Designing a minibinder against a FlgN family protein

The target is a FlgN family protein from Gammaproteobacteria: MRDTELLQQLTEDVGTAQKLLELMDAEYLALAERNLAGLEALLTQKQALLAILGQHGTLRSQTLAKSQLSIDKNGLAAFAAASTVGPGILEQAELLDKALEACRIANERNGQQIRNNQSAVNSMLTVLQGNNQTPDLYDRRGSAAKSSYNRPLSQA

The starting binder, and first baseline, is: RKLIKKLNKLMKEFDKVLKRSKKRVEEGDDYDTEVQILKDMAKMSELRYEFSKTQGEIIEEIKKELNN

Co-folded model of the target and the binder:
């Protein structure tokens, strides 16, 4: 892959990672609203973007390896030093790193929402079934999941 | 009770993938490791959806029992 193609790929990936973050933020809201259809649509879109980012990462690794460079930021810096578009390459790589870090943080946030939802279901089951023992929803590790979701069951 | 067992299995798998992904972030900064972290995110996204789907099924069963 040539230096100009690498720059373009990194630039596209910054946009892709930013879009992924938007989808993860939308997922957070869909999890809170229990919007299952929205979650399914978002999953499909996130999987496509993650596949693109992974494929491009593999191509960048192959390019650096072909040039006998380390497959990391140091190798990228050496590749950039031999290129007239090298400063742009390094700039977009840094932007991509920041965007991917934001995605990892949002991913963990969405995982915490899943734990909150688990506690709510456990509470509903305890009330409904009269079970004096909290159902084992993987949340019995000495940390009571203190969910802000404390909605009583509907009295229909 | 099969749905509750499914929920517990999904959460256990999610935590396993999350722990593996965090270790990868700490130990590696090469691009091959970054690709694996992206795959971990893809798997975790799938598991969150499956959990939410299963949870919805449990909530619907609870509603049916309350109405009967």
């Amino acid at each position: 892959m040539r230096d100009t193609e690498l720059l373009q790929q990194l630039t596209e990936d910054v946009g892709t990672a930013q879009k992924l973050l938007e989808l993860m933020d939308a997922e957070y809201l869909a999890l809170a609203e229990r919007n299952l259809a929205g979650l399914e649509a978002l999953l499909t879109q996130k999987q496509a973007l993650l596949a693109i980012l992974g494929q491009h990462g593999t191509l960048r690794s192959q390019t650096l390896a072909k040039s006998q460079l380390s497959i990391d930021k140091n190798g990228l810096a050496a590749f950039a030093a031999a290129s007239t578009v090298g400063p742009g390459i390094l700039e977009q790589a840094e932007l991509l790193d920041k965007a991917l870090e934001a995605c990892r943080i949002a991913n963990e946030r969405n995982g915490q929402q899943i734990r909150n939802n688990q506690s709510a279901v456990n509470s509903m089951l305890t009330v409904l079934q009269g079970n004096n023992q909290t159902p084992d929803l993987y949340d019995r590790r000495g940390s009571a999941a203190k969910s802000s979701y404390n909605r009583p069951l509907s009295q229909a | 009770r099969k749905l509750i067992k499914k929920l517990n299995k999904l959460m256990k798998e999610f935590d396993k993938v999350l722990k593996r992904s965090k270790k990868r972030v700490e130990e590696g900064d090469d691009y091959d490791t970054e690709v694996q972290i992206l795959k971990d995110m893809a798997k975790m996204s799938e598991l969150r959806y499956e959990f939410s789907k299963t949870q919805g099924e449990i909530i619907e069963e609870i509603k049916k029992e309350l109405n009967n």

Nothing here is measured; every structure and outcome is a computed prediction.

True or false: with Asp32Asn, the binder is predicted to bind less well than the baseline? False; it does about as well. In the binder's second helix, either side chain hydrogen-bonds to target Ser61, suggesting that the charge is dispensable. The baseline stays.

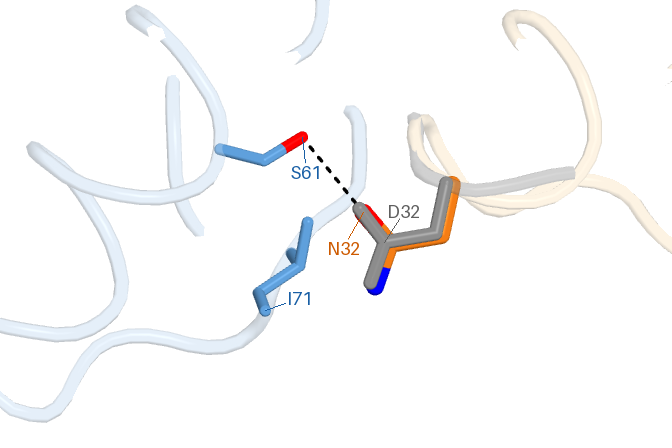
Asp32Asn near target Ser61 and Ile71, with the old side chain gray, the new one orange and target residues blue. The close-ups each come from a single predicted structure, whose polar contacts are dashed; the discussion ignores those that don't recur across predictions.

Would you expect Arg48Val to loosen the binder's hold? The predicted hold is about the same, and arginine stays. In the second helix, binder Arg48 forms a salt bridge with target Glu27 and hydrogen-bonds to Asn107, but lies near the target's like-charged Lys46. Valine gives these up and touches target Leu31 and Ile114. Nonpolar contact and reduced repulsion may offset the lost bonds.

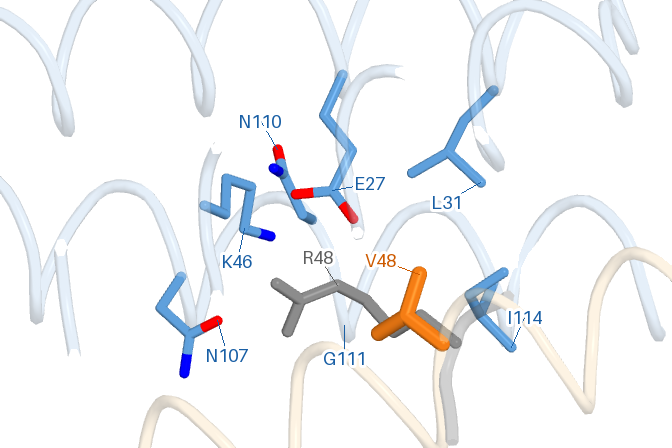
Arg48Val among target Glu27, Leu31, Lys46, Asn107 and Ile114.

What is your verdict on Asn8Ala: a help, a hindrance or neither? Neither, by prediction, so the baseline stands. Asn8, in the binder's first helix, only grazes target Gln118, and alanine makes no lasting contact, so there seems little to lose.

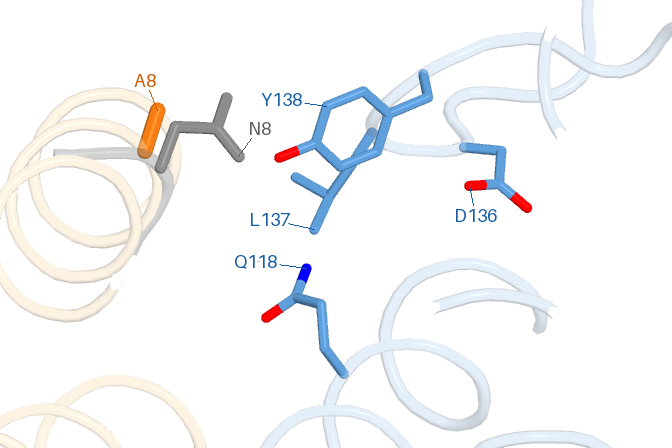
Asn8Ala with target Gln118, Asp136, Leu137 and Tyr138.

Is the Asn8Glu variant expected to keep, gain or lose binding? It is expected to keep it. The longer, negatively charged side chain finds no stable partner on the target either, and the baseline retains asparagine.

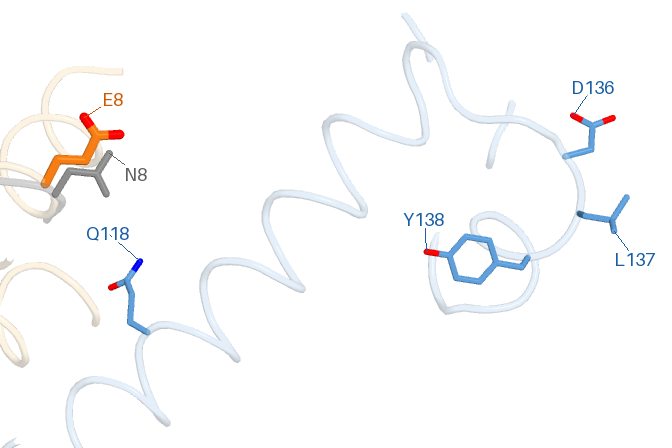
Asn8Glu with target Gln118, Asp136, Leu137 and Tyr138.

What would you expect from Glu34Met? Expect roughly unchanged binding. Methionine removes a negative charge from the binder's second helix near target Asp97 while preserving contact with target Leu100. That repulsion apparently costs little, and the replacement is not kept.

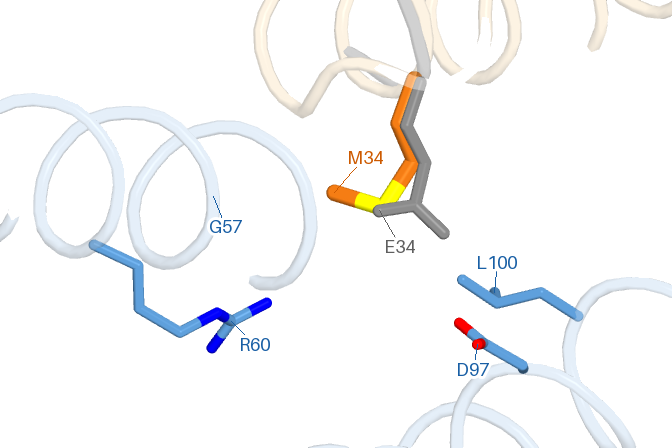
Glu34Met near target Asp97 and Leu100.

Judge the Asp15Asn variant: does predicted binding drop? No, it holds steady. The salt bridge from the binder's first helix to target Arg115 gives way to a glancing contact, so this charge pair appears inessential. The baseline is unchanged.

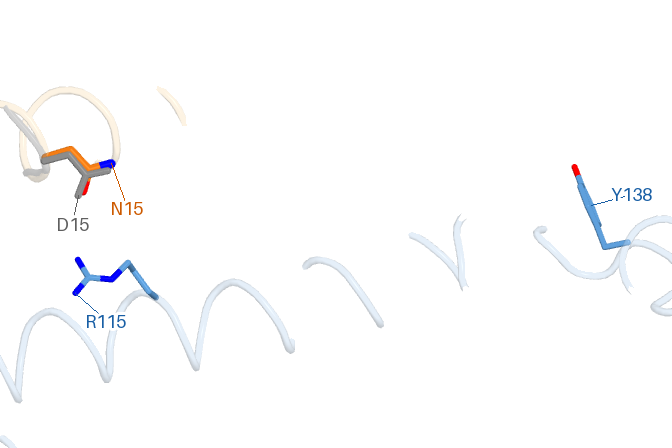
Asp15Asn with target Arg115 and Tyr138.

True or false: Phe14Tyr weakens predicted binding? False; it improves, and this variant becomes the baseline. Either ring, in the binder's first helix, lies against target Gly111, whose lack of a side chain leaves room for it. Tyrosine's hydroxyl gains no evident bond, while binder Met11 loses contact with target Arg115 and binder Ala42 loses its backbone hydrogen bond to target Gln47. The contacts do not explain the gain.

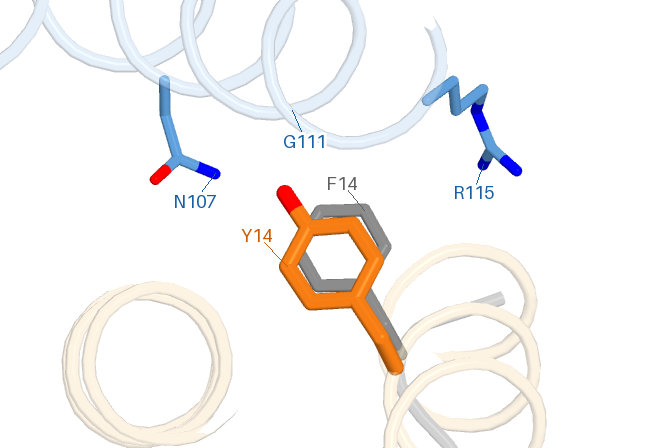
Phe14Tyr near target Asn107, Gly111 and Arg115.

Would you expect Arg48Leu to loosen the hold? Yes, the modelled hold loosens, so arginine stays. Leucine still touches target Asn110 and Ile114 but cannot bond to target Glu27 or Asn107. Valine loses those bonds harmlessly, so their loss alone is not the explanation. Leucine's lack of valine's contact with target Leu31 may matter, as may the different baseline.

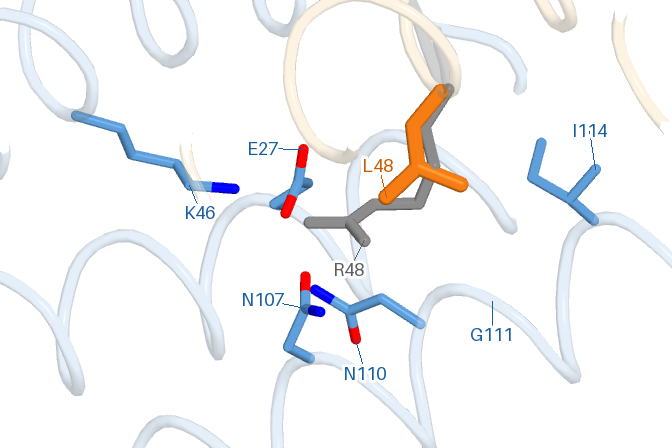
Arg48Leu among target Glu27, Asn107, Asn110 and Ile114.

Is Phe51Asn a help, a hindrance or neither? A large hindrance to predicted binding, and it is discarded. Phe51, in the binder's second helix, rests against target Ile114 and Gln118. With asparagine, the binder sits differently on the target and this residue meets target Leu43 instead. A small polar side chain probably cannot supply the nonpolar contact that supports the original arrangement.

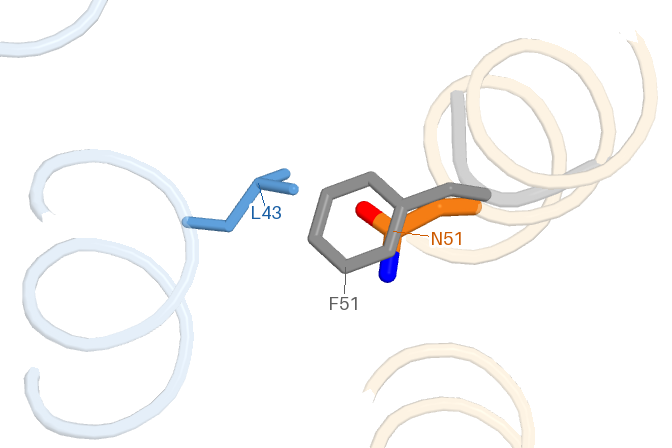
Phe51Asn near target Leu43, with the old binder laid onto the new pose.

Should the Ser52Phe variant keep, gain or lose binding? It is predicted to keep it, and the baseline stays. Serine, in the binder's second helix, only brushes target Leu31, Leu36, Leu39 and Ile114. Phenylalanine settles against all of them and reaches target Arg34. The ring suits this largely nonpolar patch, yet the added contact brings no clear advantage.

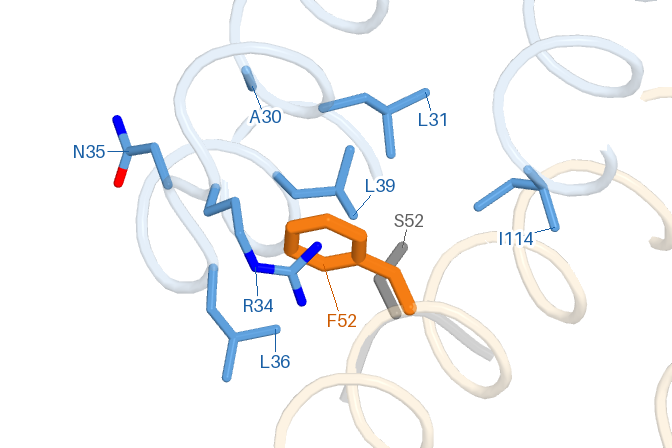
Ser52Phe among target Leu31, Arg34, Leu36, Leu39 and Ile114.

What would you expect if Gln55Ile were applied? Expect about the same binding. Gln55, in the binder's second helix, hydrogen-bonds to the backbone of target Asn117 and touches target Val121. Isoleucine retains only the Val121 contact, suggesting that the bond is dispensable. Glutamine stays.

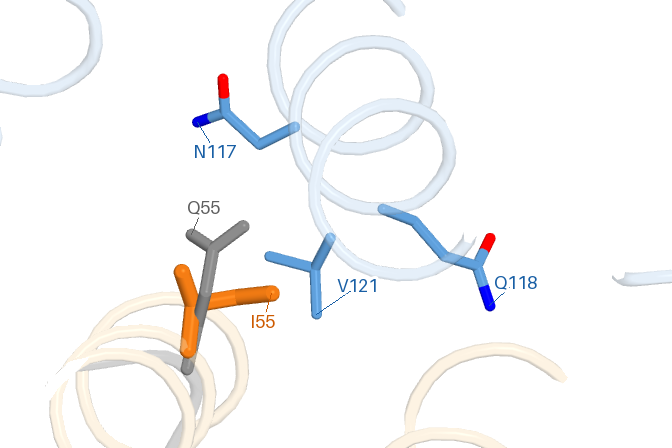
Gln55Ile near target Asn117, Gln118 and Val121.

Judge Tyr49Phe: does computed binding fall? No, it holds level, and tyrosine stays. From the binder's second helix, both rings lie against target Leu36, Leu39, Glu40 and Leu43, so the hydroxyl seems to add little.

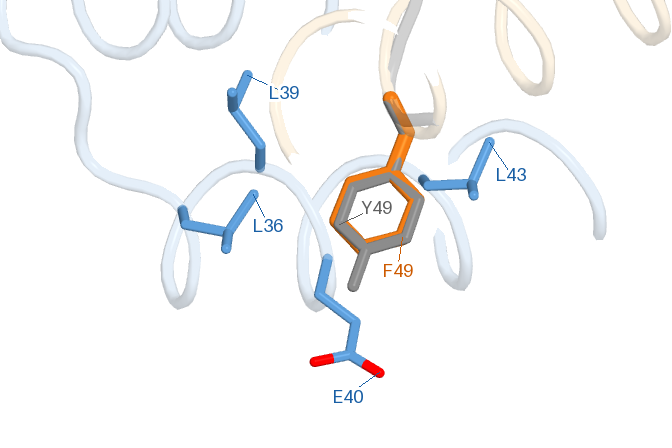
Tyr49Phe among target Leu36, Leu39, Glu40 and Leu43.

True or false: with Phe51Met, predicted binding falls below the baseline's? False; it rises, and the replacement joins Phe14Tyr in the baseline. Methionine keeps the contact with target Ile114 but not Gln118. Binder Gln55 gains a hydrogen bond to the backbone of target Ile114, binder Ala42 regains its bond to target Gln47, and binder Ile59 reaches target Met124, though binder Ile62 leaves target Leu128. Nonpolar unlike asparagine, and more flexible than phenylalanine, methionine may let the helix settle better.

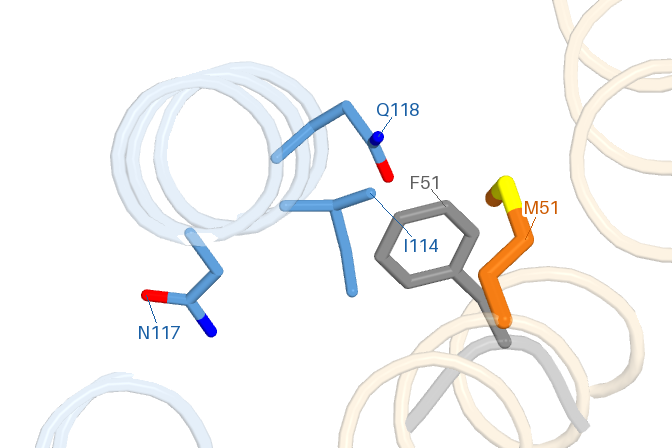
Phe51Met near target Ile114, Asn117 and Gln118.

Would you expect Arg1Ser to loosen the hold? No, the predicted hold tightens, and this variant becomes the baseline. The replacement removes a positive side chain from the loop at the binder's amino terminus. Neither residue makes lasting contact with the target, so the contacts leave the gain unexplained.

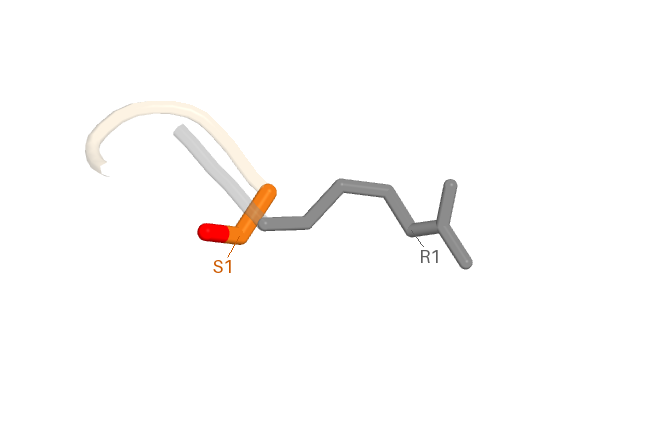
Arg1Ser, with no target residue close enough to be drawn.

What is your verdict on Arg48Lys: help, hindrance or neither? Neither, in the prediction, and arginine stays. Lysine loses the salt bridge to target Glu27 but still hydrogen-bonds to target Asn107 and touches its neighbours Asn110 and Ile114. Again the bridge looks optional.

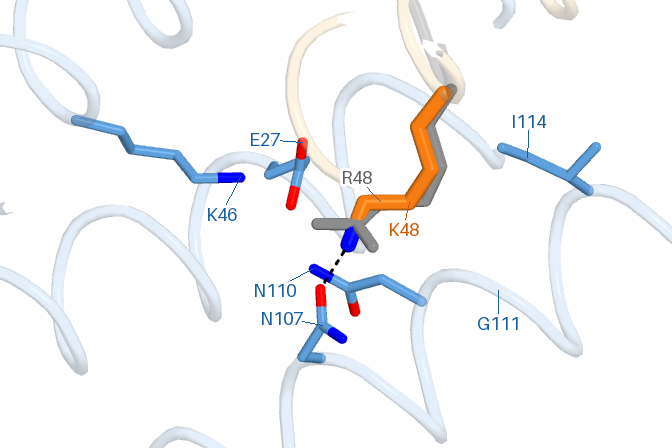
Arg48Lys among target Glu27, Lys46, Asn107, Asn110 and Ile114.

Is Ile59Ala expected to keep, gain or lose binding? It is expected to keep it, and the baseline stands. Shortening this second-helix side chain gives up target Arg34 and Val121 while retaining Met124. New contacts from binder Lys63 to target Met124 and from binder Leu66 to target Val127 may compensate.

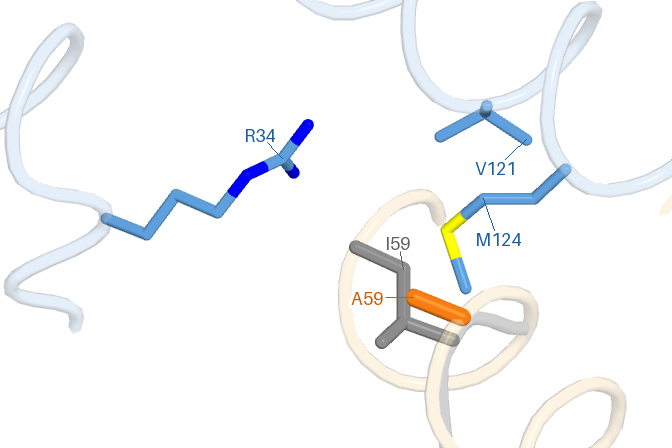
Ile59Ala near target Arg34, Val121 and Met124.

What would you expect from Arg48Gln? Expect little change in binding. Neutral glutamine preserves the hydrogen bonding to target Asn107 and the contacts with target Asn110 and Ile114. Losing both the attraction to target Glu27 and the repulsion from target Lys46 may roughly balance out. The baseline keeps arginine.

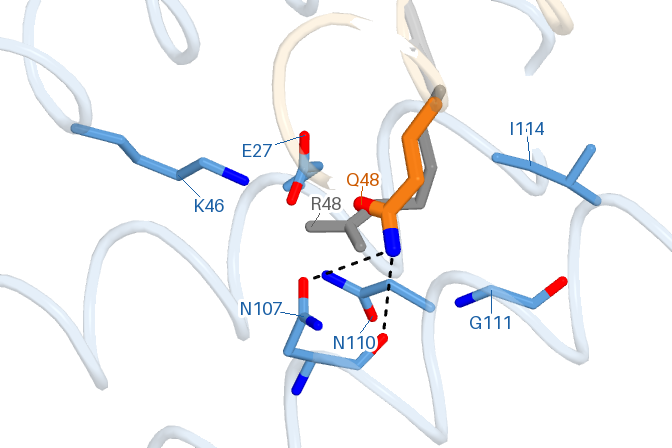
Arg48Gln among target Glu27, Lys46, Asn107, Asn110 and Ile114.

Judge the Gln55His variant: does modelled binding drop? No, it holds steady, and glutamine stays. Histidine gives up hydrogen bonds to target Gln118 and the backbone of target Ile114, but its ring rests against both residues as well as target Asn117 and Val121. Close fit may substitute for bonding here.

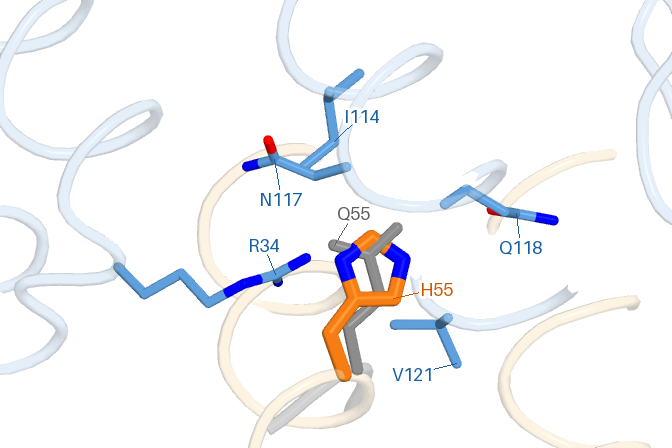
Gln55His among target Ile114, Asn117, Gln118 and Val121.

The best design overall is Arg1Ser+Phe14Tyr+Phe51Met, predicted to bind far better than the start: SKLIKKLNKLMKEYDKVLKRSKKRVEEGDDYDTEVQILKDMAKMSELRYEMSKTQGEIIEEIKKELNN

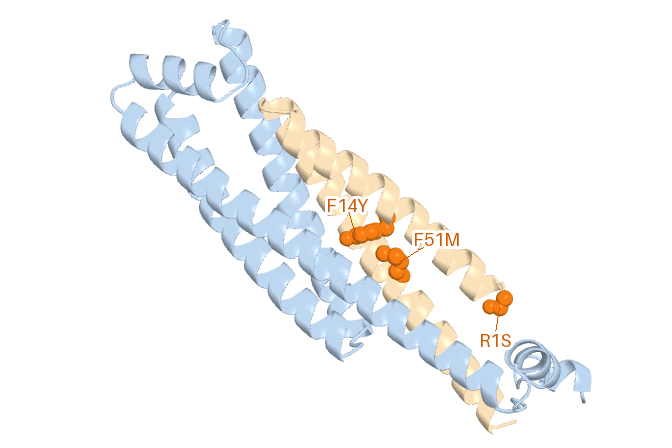
The final complex, with the target pale blue, the binder pale orange and the side chains of Arg1Ser+Phe14Tyr+Phe51Met as orange spheres.

The predictions favor a binder whose second helix lays nonpolar side chains along the target. Binder Tyr31 meets target Leu64, Ile71 and Leu76; binder Leu38 and Met41 meet target Leu50; and binder Ile62 meets target Met124, Leu125 and Leu128, though no variant tests these positions. At binder position 49, either tyrosine or phenylalanine suits the target's leucine-rich patch. Position 51 is especially sensitive and favors flexible, nonpolar methionine against target Ile114. The predictions also favor tyrosine at binder position 14, over target Gly111, and serine at binder position 1, for reasons the contacts do not reveal.

Polar contacts appear more negotiable: binder position 48 accepts arginine, lysine, glutamine or valine, and position 55 accepts glutamine, isoleucine or histidine. Extra bulk at position 52 brings no clear predicted gain. What the predictions advise against is leucine at position 48 and, above all, a small polar residue such as asparagine at position 51.